Engineer: The target is a DUF3347 domain-containing protein from Verrucomicrobiota, possibly just one domain of it. Its site combines helices, short stretches of strand and an extended loop, and the binder is a 92-residue minibinder.

Target sequence: MRRHYPLLAILWIATTWASATMAAPLPAPLASVMPPYLAVGRALADDSLKGVSQEATTMKGLVEREQSGFFPKELSPEIDRLAKATDLDSARLAYKEISDRLIALFRAHQVQTGHYFVCTCPMAQASWIQTDKEIKNPFYGSAMLLCGDVTETF

Starting binder: MKIFYHFVNIDEKLAEKVKELVEKIIENPGETITLEFDGEKMKADYSEERQFNGQIIPFVIARIGKRKIKLALLKEGDEWLVHAELEKVKEQ

Structure prediction before any mutation:
């Protein structure tokens, strides 16, 4: 008689398992592109293209070698535009598109590490990801470096 | 007219004066605006434009003594977004 009621405890444990799926670590494909992505953001915040083409080429290679279909098809050509950009305006527009894709991936995978901050600048009508809460706007650089707020934490 | 502000390094007293200034800028585009703040002249002039993501954003510089406030103004329909930042003064 006592042994037939542990099934209620098992169902409660199963419910606990469902709750644990709400917080996920950073998927390996996403983790691999974050260092070059963040490096580009820092360069653009400094009003600089230095290293941007190299970092974008690194991101493109990582995205194109991913065989699982993890990345949306649109991401590779967006990164390619960043890699080929010859002025800040073109680089910043491509970076916005890439940022939108990565933010969507963080959300879709319910990433919760506490280390990634979505920043939004209403003036730019754009968002990006940083690992520091101190806003360094990559779209306006020195013109409005502090334009933005943390709107989401992954 | 609704105006949404993002204030950076601006205390509450100065922010209220900046709101008055912004309303005058919007009502008098292209004009130099002069107000008073704490007995000092506050003078605002159009500075430059920046472009990103299909937006052209005018910047206005307001000066109060050695202090410089950078204002960016974006009209969205019937509303305004304003970024107001007190720049740190570099001394000597």
């Amino acid at each position: 008689m006592r042994r037939h009621y542990p099934l209620l405890a098992i169902l409660w444990i199963a419910t606990t398992w469902a709750s644990a799926t709400m917080a996920a670590p950073l998927p390996a494909p996403l983790a691999s592109v974050m260092p070059p992505y963040l490096a580009v953001g820092r360069a653009l915040a400094d009003d600089s293209l230095k290293g941007v083409s190299q970092e974008a080429t690194t991101m493109k290679g990582l995205v194109e070698r991913e065989q699982s279909g993890f990345f949306p098809k649109e991401l590779s050509p967006e990164i390619d535009r960043l890699a080929k950009a010859t002025d800040l305006d073109s680089a910043r527009l491509a970076y916005k598109e890439i940022s939108d894709r990565l933010i969507a991936l963080f959300r879709a995978h319910q990433v919760q590490t506490g280390h990634y901050f979505v920043c939004t600048c209403p003036m730019a009508q754009a968002s990006w990801i940083q690992t520091d809460k101190e806003i360094k706007n990559p779209f306006y650089g020195s013109a409005m470096l502090l334009c933005g707020d943390v709107t989401e934490t992954f | 007219m609704k105006i949404f502000y993002h204030f950076v390094n601006i205390d509450e007293k100065l922010a209220e004066k900046v709101k008055e200034l912004v309303e005058k800028i919007i009502e008098n585009p292209g004009e130099t605006i002069t107000l008073e703040f704490d007995g000092e002249k506050m003078k605002a002039d159009y500075s430059e434009e920046r472009q990103f993501n299909g937006q052209i954003i005018p910047f206005v510089i307001a000066r109060i003594g050695k202090r410089k406030i950078k204002l960016a103004l974006l009209k969205e329909g019937d509303e305004w977004l304003v970024h107001a930042e007190l720049e740190k003064v570099k001394e000597q």

How do they meet?

Analyst: The binder lays its strands across target M123 and the target loop from F139 to G148, while binder F52 reaches the target helix bearing R92, L93 and K96. All structures and binding effects here are computed predictions, not measurements. Each mutant is compared with the parent, meaning the best design so far.

Engineer: What does Q51→E do together with E76→M?

Analyst: Affinity is expected to stay about the same, so neither is kept. Binder position 51 only grazes target D89 either way. Methionine at 76 gives up the glutamate's hydrogen bond to target Q125, and binder K70 loses its bond to the backbone of target A143, which suggests these bonds matter little.

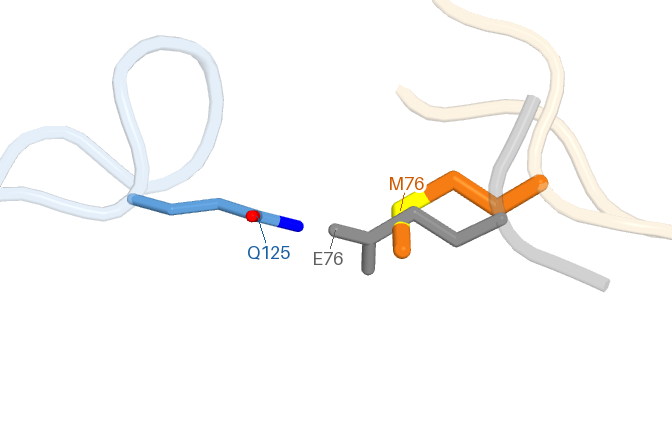
E76→M beside target Q125, with the old side chain gray, the new one orange and target residues blue. Each close-up shows one of several predicted models, with close polar atoms joined by dashes; only those that persist from model to model count as bonds in the text.

Engineer: And H6→N, in the binder's first strand?

Analyst: It is predicted to destabilize the complex, so H6 stays. The histidine lightly brushes target L146, C147, G148 and D149, whereas the shorter asparagine brushes only L146. Reach may be what counts here.

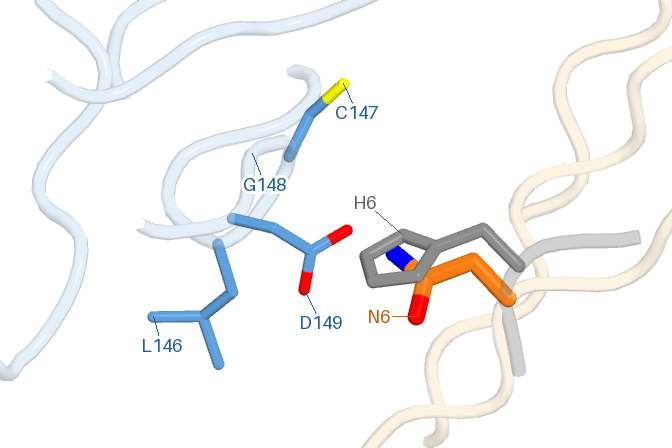
H6→N with target L146, C147, G148 and D149.

Engineer: What about V8→A, further along that strand?

Analyst: This replacement is expected to enhance affinity, and the mutant becomes the parent. Alanine rests against target L146 just as valine does, while binder K70 loses its hydrogen bond to the backbone of target A143. Those contacts don't explain the gain, though a smaller side chain may let the target loop settle more comfortably.

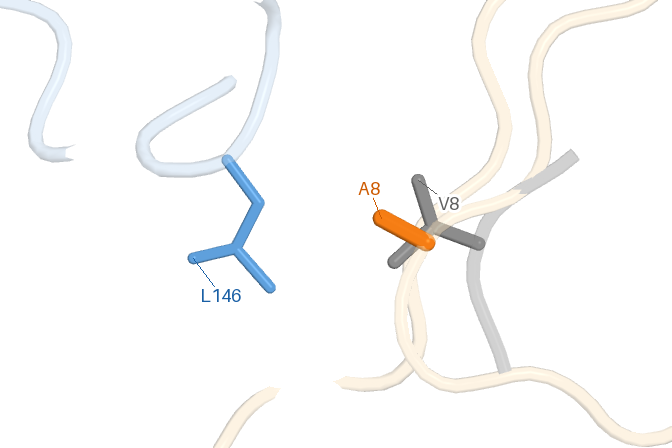
V8→A next to target L146.

Engineer: How does H83→R fare?

Analyst: It is predicted to destabilize the complex greatly and is dropped. Binder H83, in the sixth strand, nestles against target M144 and C147. With arginine, no reliable bound arrangement emerges, so I can only infer that a long, charged side chain fits poorly against these sulfur-containing residues.

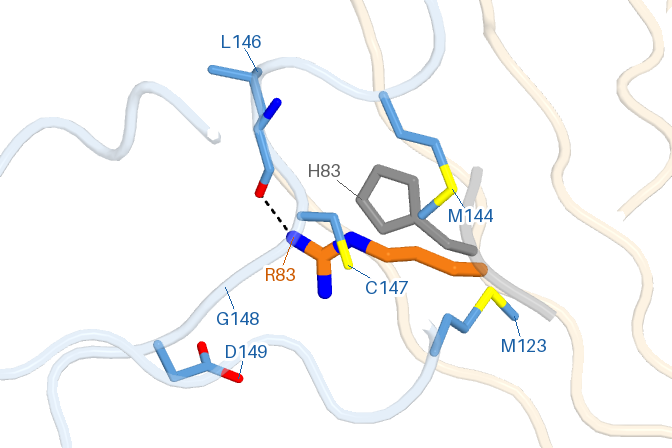
H83→R among target M123, M144, L146, C147, G148 and D149.

Engineer: What happens with R50→E, in the third strand?

Analyst: That is expected to reduce affinity, so R50 remains. The arginine sits near target R92, another positive charge, so reversing it might seem helpful. But while the glutamate contacts target A143, binder N53 loses its contact with target K96 and its hydrogen bonds to the backbone of A124 and Q125. Disturbing that neighboring binder loop may outweigh any relief of repulsion.

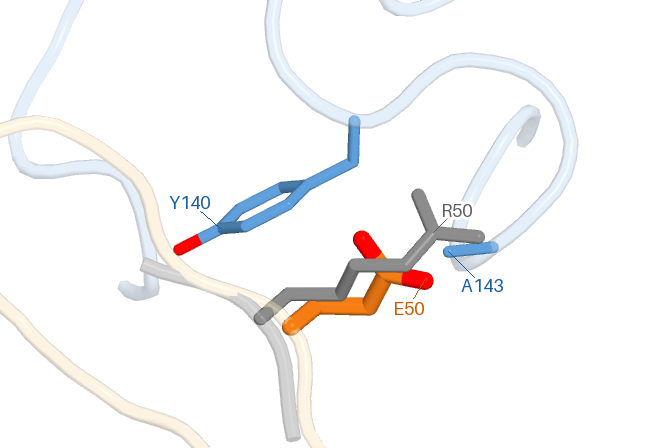
R50→E with target Y140 and A143.

Engineer: Suppose N53→D comes with E85→Q.

Analyst: The pair is predicted to destabilize the complex severely and is discarded. Aspartate at 53 forms a salt bridge with target K96 and touches L93, but lacks the asparagine's backbone hydrogen bonds. In the sixth strand, binder E85 bonds to the backbone of target L145 and L146; glutamine holds L146 but loses the L145 bond and the contact with M144. Either replacement could be responsible, and the new salt bridge does not rescue the mutant.

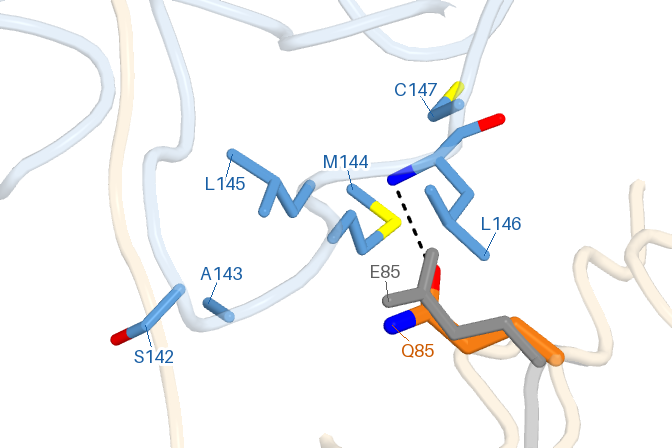
E85→Q along the target loop from S142 to C147.

Engineer: And K70→F with E85→Q?

Analyst: This mutant is expected to reduce affinity sharply, leaving the parent in place. Binder K70, in the fifth strand, hydrogen-bonds to the backbone of target S142, which a phenylalanine side chain cannot do; the ring merely skims A143. Binder Q85 again misses target L145, and binder N53 trades its usual partners for target L93. E85→Q is a shared suspect, but it never appears alone.

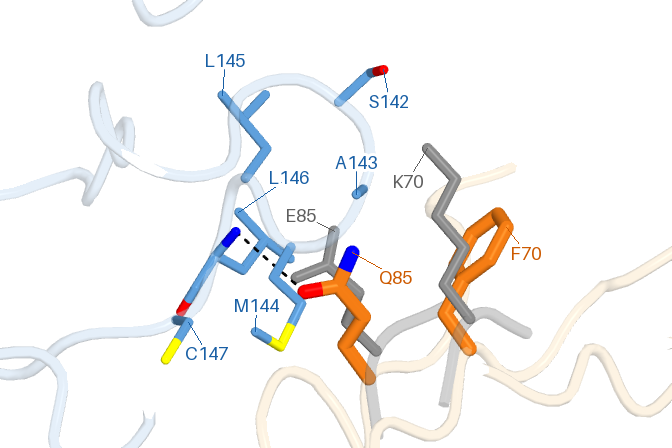
K70→F and E85→Q beside target S142 through C147.

Engineer: What does A8→S do?

Analyst: Serine is predicted to destabilize the complex, so alanine stays. The serine keeps the contact with target L146 and even adds a hydrogen bond to its backbone. Stripping water from a hydroxyl beside a leucine may cost more than that bond returns.

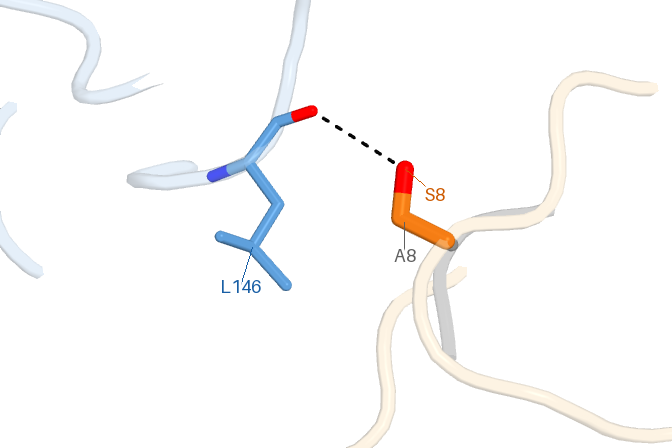
A8→S beside target L146.

Engineer: How does H6→N behave in the parent carrying A8?

Analyst: Again it is expected to reduce affinity, and it is not kept. Here binder H6 hydrogen-bonds to target D149, while asparagine only grazes G148. That agrees with the idea that this position needs histidine's reach.

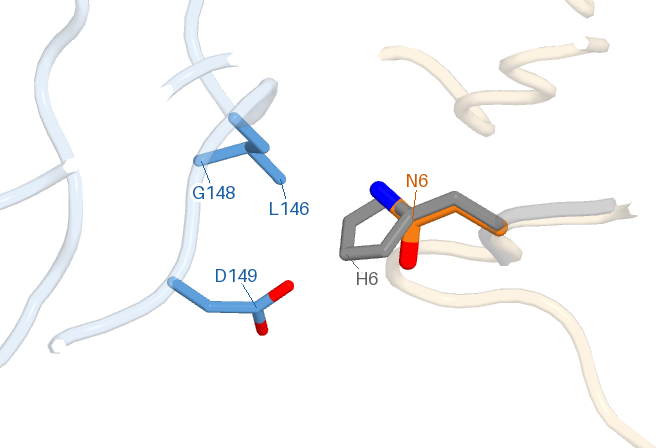
H6→N with target L146, G148 and D149.

Engineer: What about H83→L plus K90→R?

Analyst: Together they are predicted to destabilize the complex greatly, and the parent stands. The binder can no longer be placed with confidence. Its loop residue K90 has no lasting target contact, so the likelier cause is taking H83 away from target M144 and C147. Being hydrophobic is apparently not enough there.

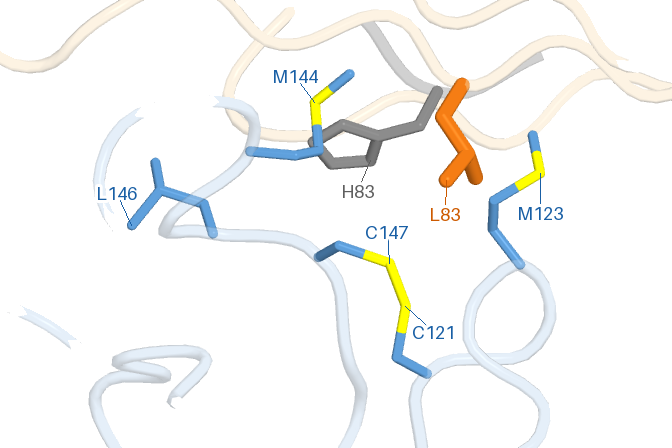
H83→L among target C121, M123, M144, L146 and C147.

Engineer: And A8→V with L71→I?

Analyst: Predicted stability is essentially unchanged, so the parent keeps A8 and L71. Position 71 makes no persistent target contact, and valine still meets target L146. Binder K70 bonds to target A143 and binder L81 meets target P122, but the hydrogen bonds from binder H6 to target D149 and binder E85 to target L146 disappear. These changes may cancel, and alanine's advantage over valine seems to depend on context.

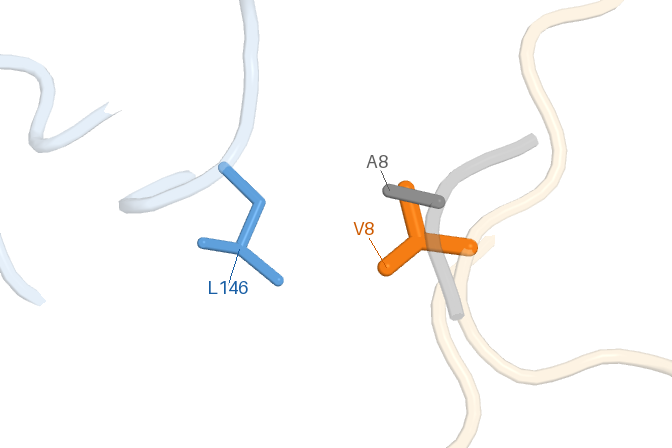
A8→V next to target L146.

Engineer: What comes of E76→S with H83→L?

Analyst: The combination is expected to reduce affinity drastically and is set aside. No dependable binding geometry remains. Binder E76 has only a glancing contact with target Q125 in the parent, so suspicion again falls on losing H83 beside target M144 and C147, although the leucine is never tested alone.

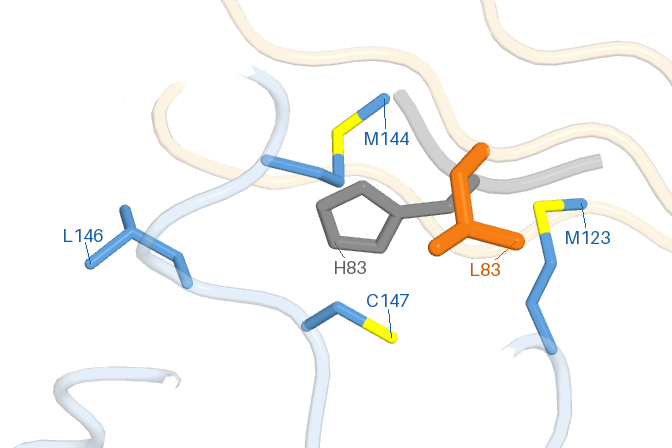
H83→L with target M123, M144, L146 and C147.

Engineer: What about F59→L and A72→G, on the fourth and fifth strands?

Analyst: They are predicted to stabilize the complex, and both pass into the new parent. Leucine keeps the phenylalanine's contacts with target A143 and M144. Alanine at 72 rests on target M144, whereas glycine only skirts it and M123. Around them, binder I57 gains contact with target M144, and binder L81 and H83 with target M123. Removing bulk plausibly lets these methionines sit deeper against the sheet, but neither replacement can take the credit alone.

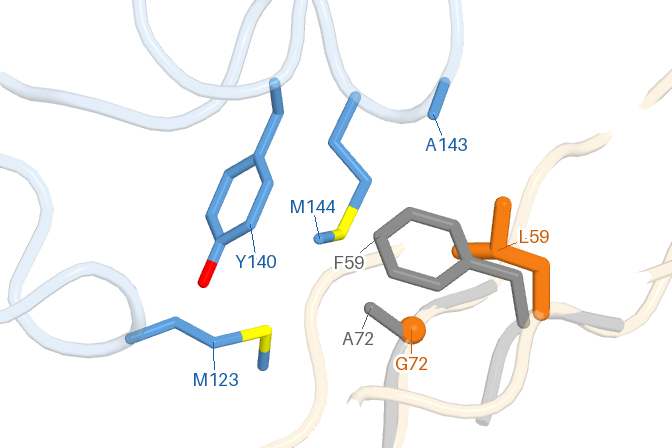
F59→L and A72→G with target M123, Y140, A143 and M144.

Engineer: How about I57→V?

Analyst: Little change in affinity is expected, and I57 is retained. This fourth-strand isoleucine touches target M123, Y140 and M144, while the shorter valine keeps only M123. The extra contacts appear dispensable in this setting.

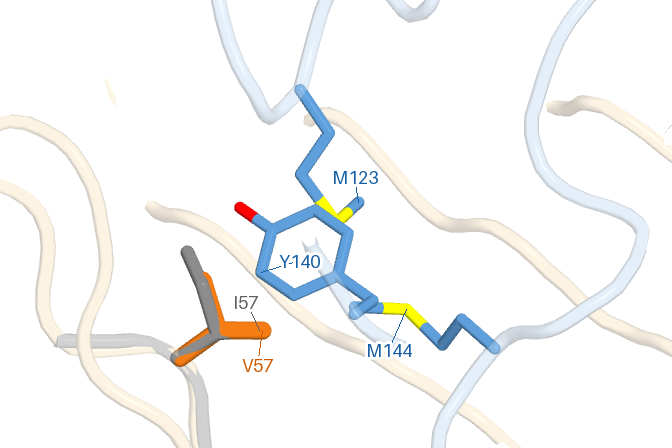
I57→V beside target M123, Y140 and M144.

Engineer: What happens with H83→E?

Analyst: Glutamate is expected to reduce affinity severely, so the parent keeps H83. The histidine now lies against target M123, M144, L146 and C147, whereas the mutant has no trustworthy placement on the target. A negative charge is probably costly among these nonpolar side chains. Since the arginine and leucine mutants fare just as poorly, the site may prefer histidine's compact, flat ring, which is polar but can stay uncharged.

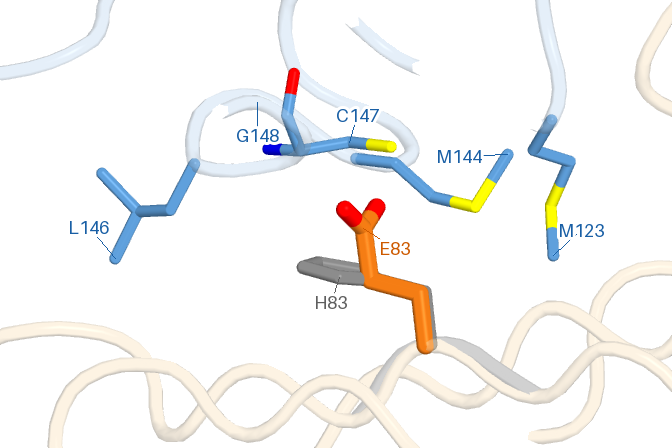
H83→E laid onto the parent's pose, among target M123, M144, L146, C147 and G148.

Engineer: And I64→V, on the fourth strand?

Analyst: The complex is predicted to be about as stable as before, so the parent is unchanged. Neither side chain stays in touch with the target. Binder N53 loses its hydrogen bond to the backbone of target Q125, at no evident cost.

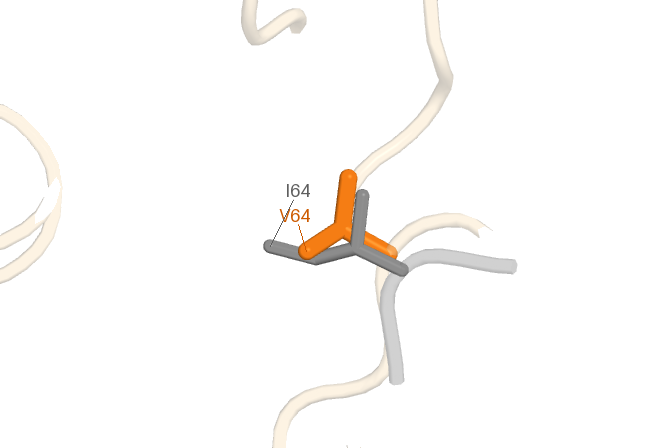
I64→V, with no target residue near enough to be drawn.

Engineer: What does G72→M do?

Analyst: It is predicted to destabilize the complex strongly, so glycine stays. Where glycine only skirts target M123 and M144, methionine presses against both and Y140, and binder K70 gains contact with target M144. However, binder I57 loses target Y140 and M144, and binder N53 its bond to target Q125. Since similar losses are tolerated in other mutants, the likelier problem is bulk filling space the target's methionines need.

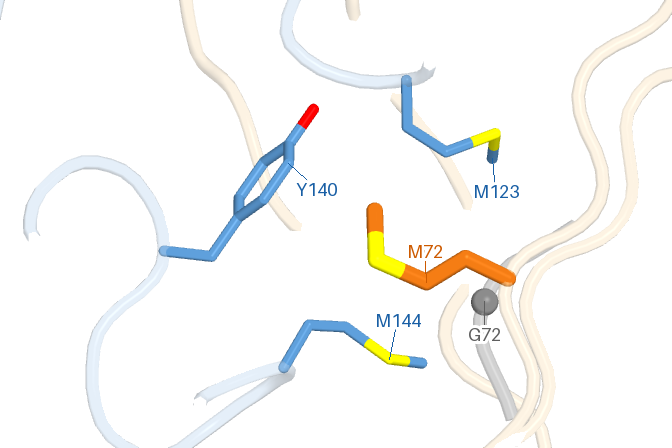
G72→M with target M123, Y140 and M144.

Engineer: And A8→I?

Analyst: Isoleucine is expected to reduce affinity greatly, so A8 remains. The new side chain still lies against target L146, but binder E85 loses its contact with target M144 and its hydrogen bond to the L145 backbone. The added bulk may push that loop away from E85, with valine near the limit of what fits.

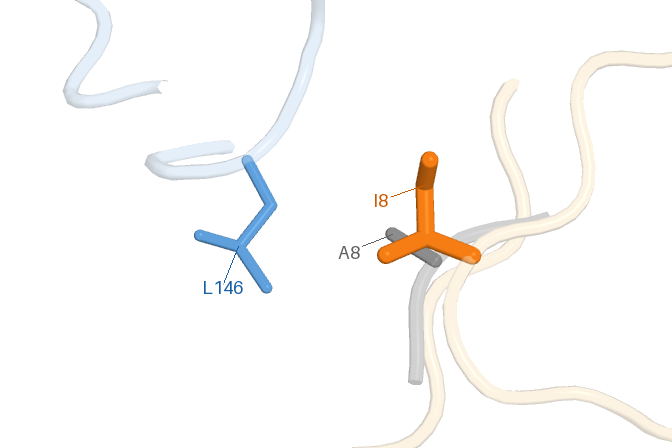
A8→I next to target L146.

Engineer: Which design comes out best overall?

Analyst: The one carrying V8→A, F59→L and A72→G, which together are expected to enhance affinity greatly over the start. Its interface is predicted with confidence.

Final binder: MKIFYHFANIDEKLAEKVKELVEKIIENPGETITLEFDGEKMKADYSEERQFNGQIIPLVIARIGKRKIKLGLLKEGDEWLVHAELEKVKEQ

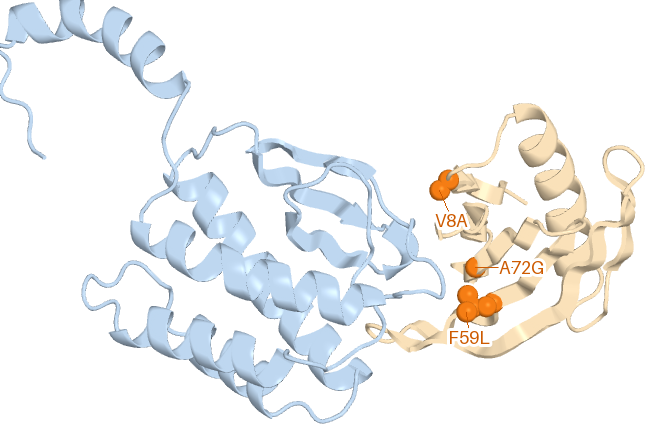
The whole final complex, with the target pale blue, the binder pale orange and side chains that differ from the start as orange spheres.

Engineer: So what does this target want from a binder?

Analyst: The predictions favor a sheet that leaves room for target M123, M144 and L146. That means a small nonpolar side chain at binder position 8, and leucine at 59 paired with glycine at 72, surrounded by hydrophobic I57, L74 and L81; valine also serves at 57. Histidine at 83 looks central, touching all those target residues and C147, and every mutant that replaces it loses a reliable bound arrangement.

Around that core, the favored design has polar groups suited to the target's loop and adjoining strand: binder H6 to target D149, K70 to the S142 backbone, E85 to the L145 and L146 backbone, and K88 in a salt bridge with E134. Binder F52 lays its ring against target R92, L93, K96 and F139, with binder N53 bonding to the backbone of target A124 and Q125. F52 and K88 are never varied, so their importance rests on modelled contacts alone.

The predictions argue against bulk at binder positions 8 and 72, serine at 8, asparagine at 6, glutamate at 50, and glutamine at 85 combined with aspartate at 53 or phenylalanine at 70. They favor keeping the target loop well seated over adding an isolated hydrogen bond or salt bridge.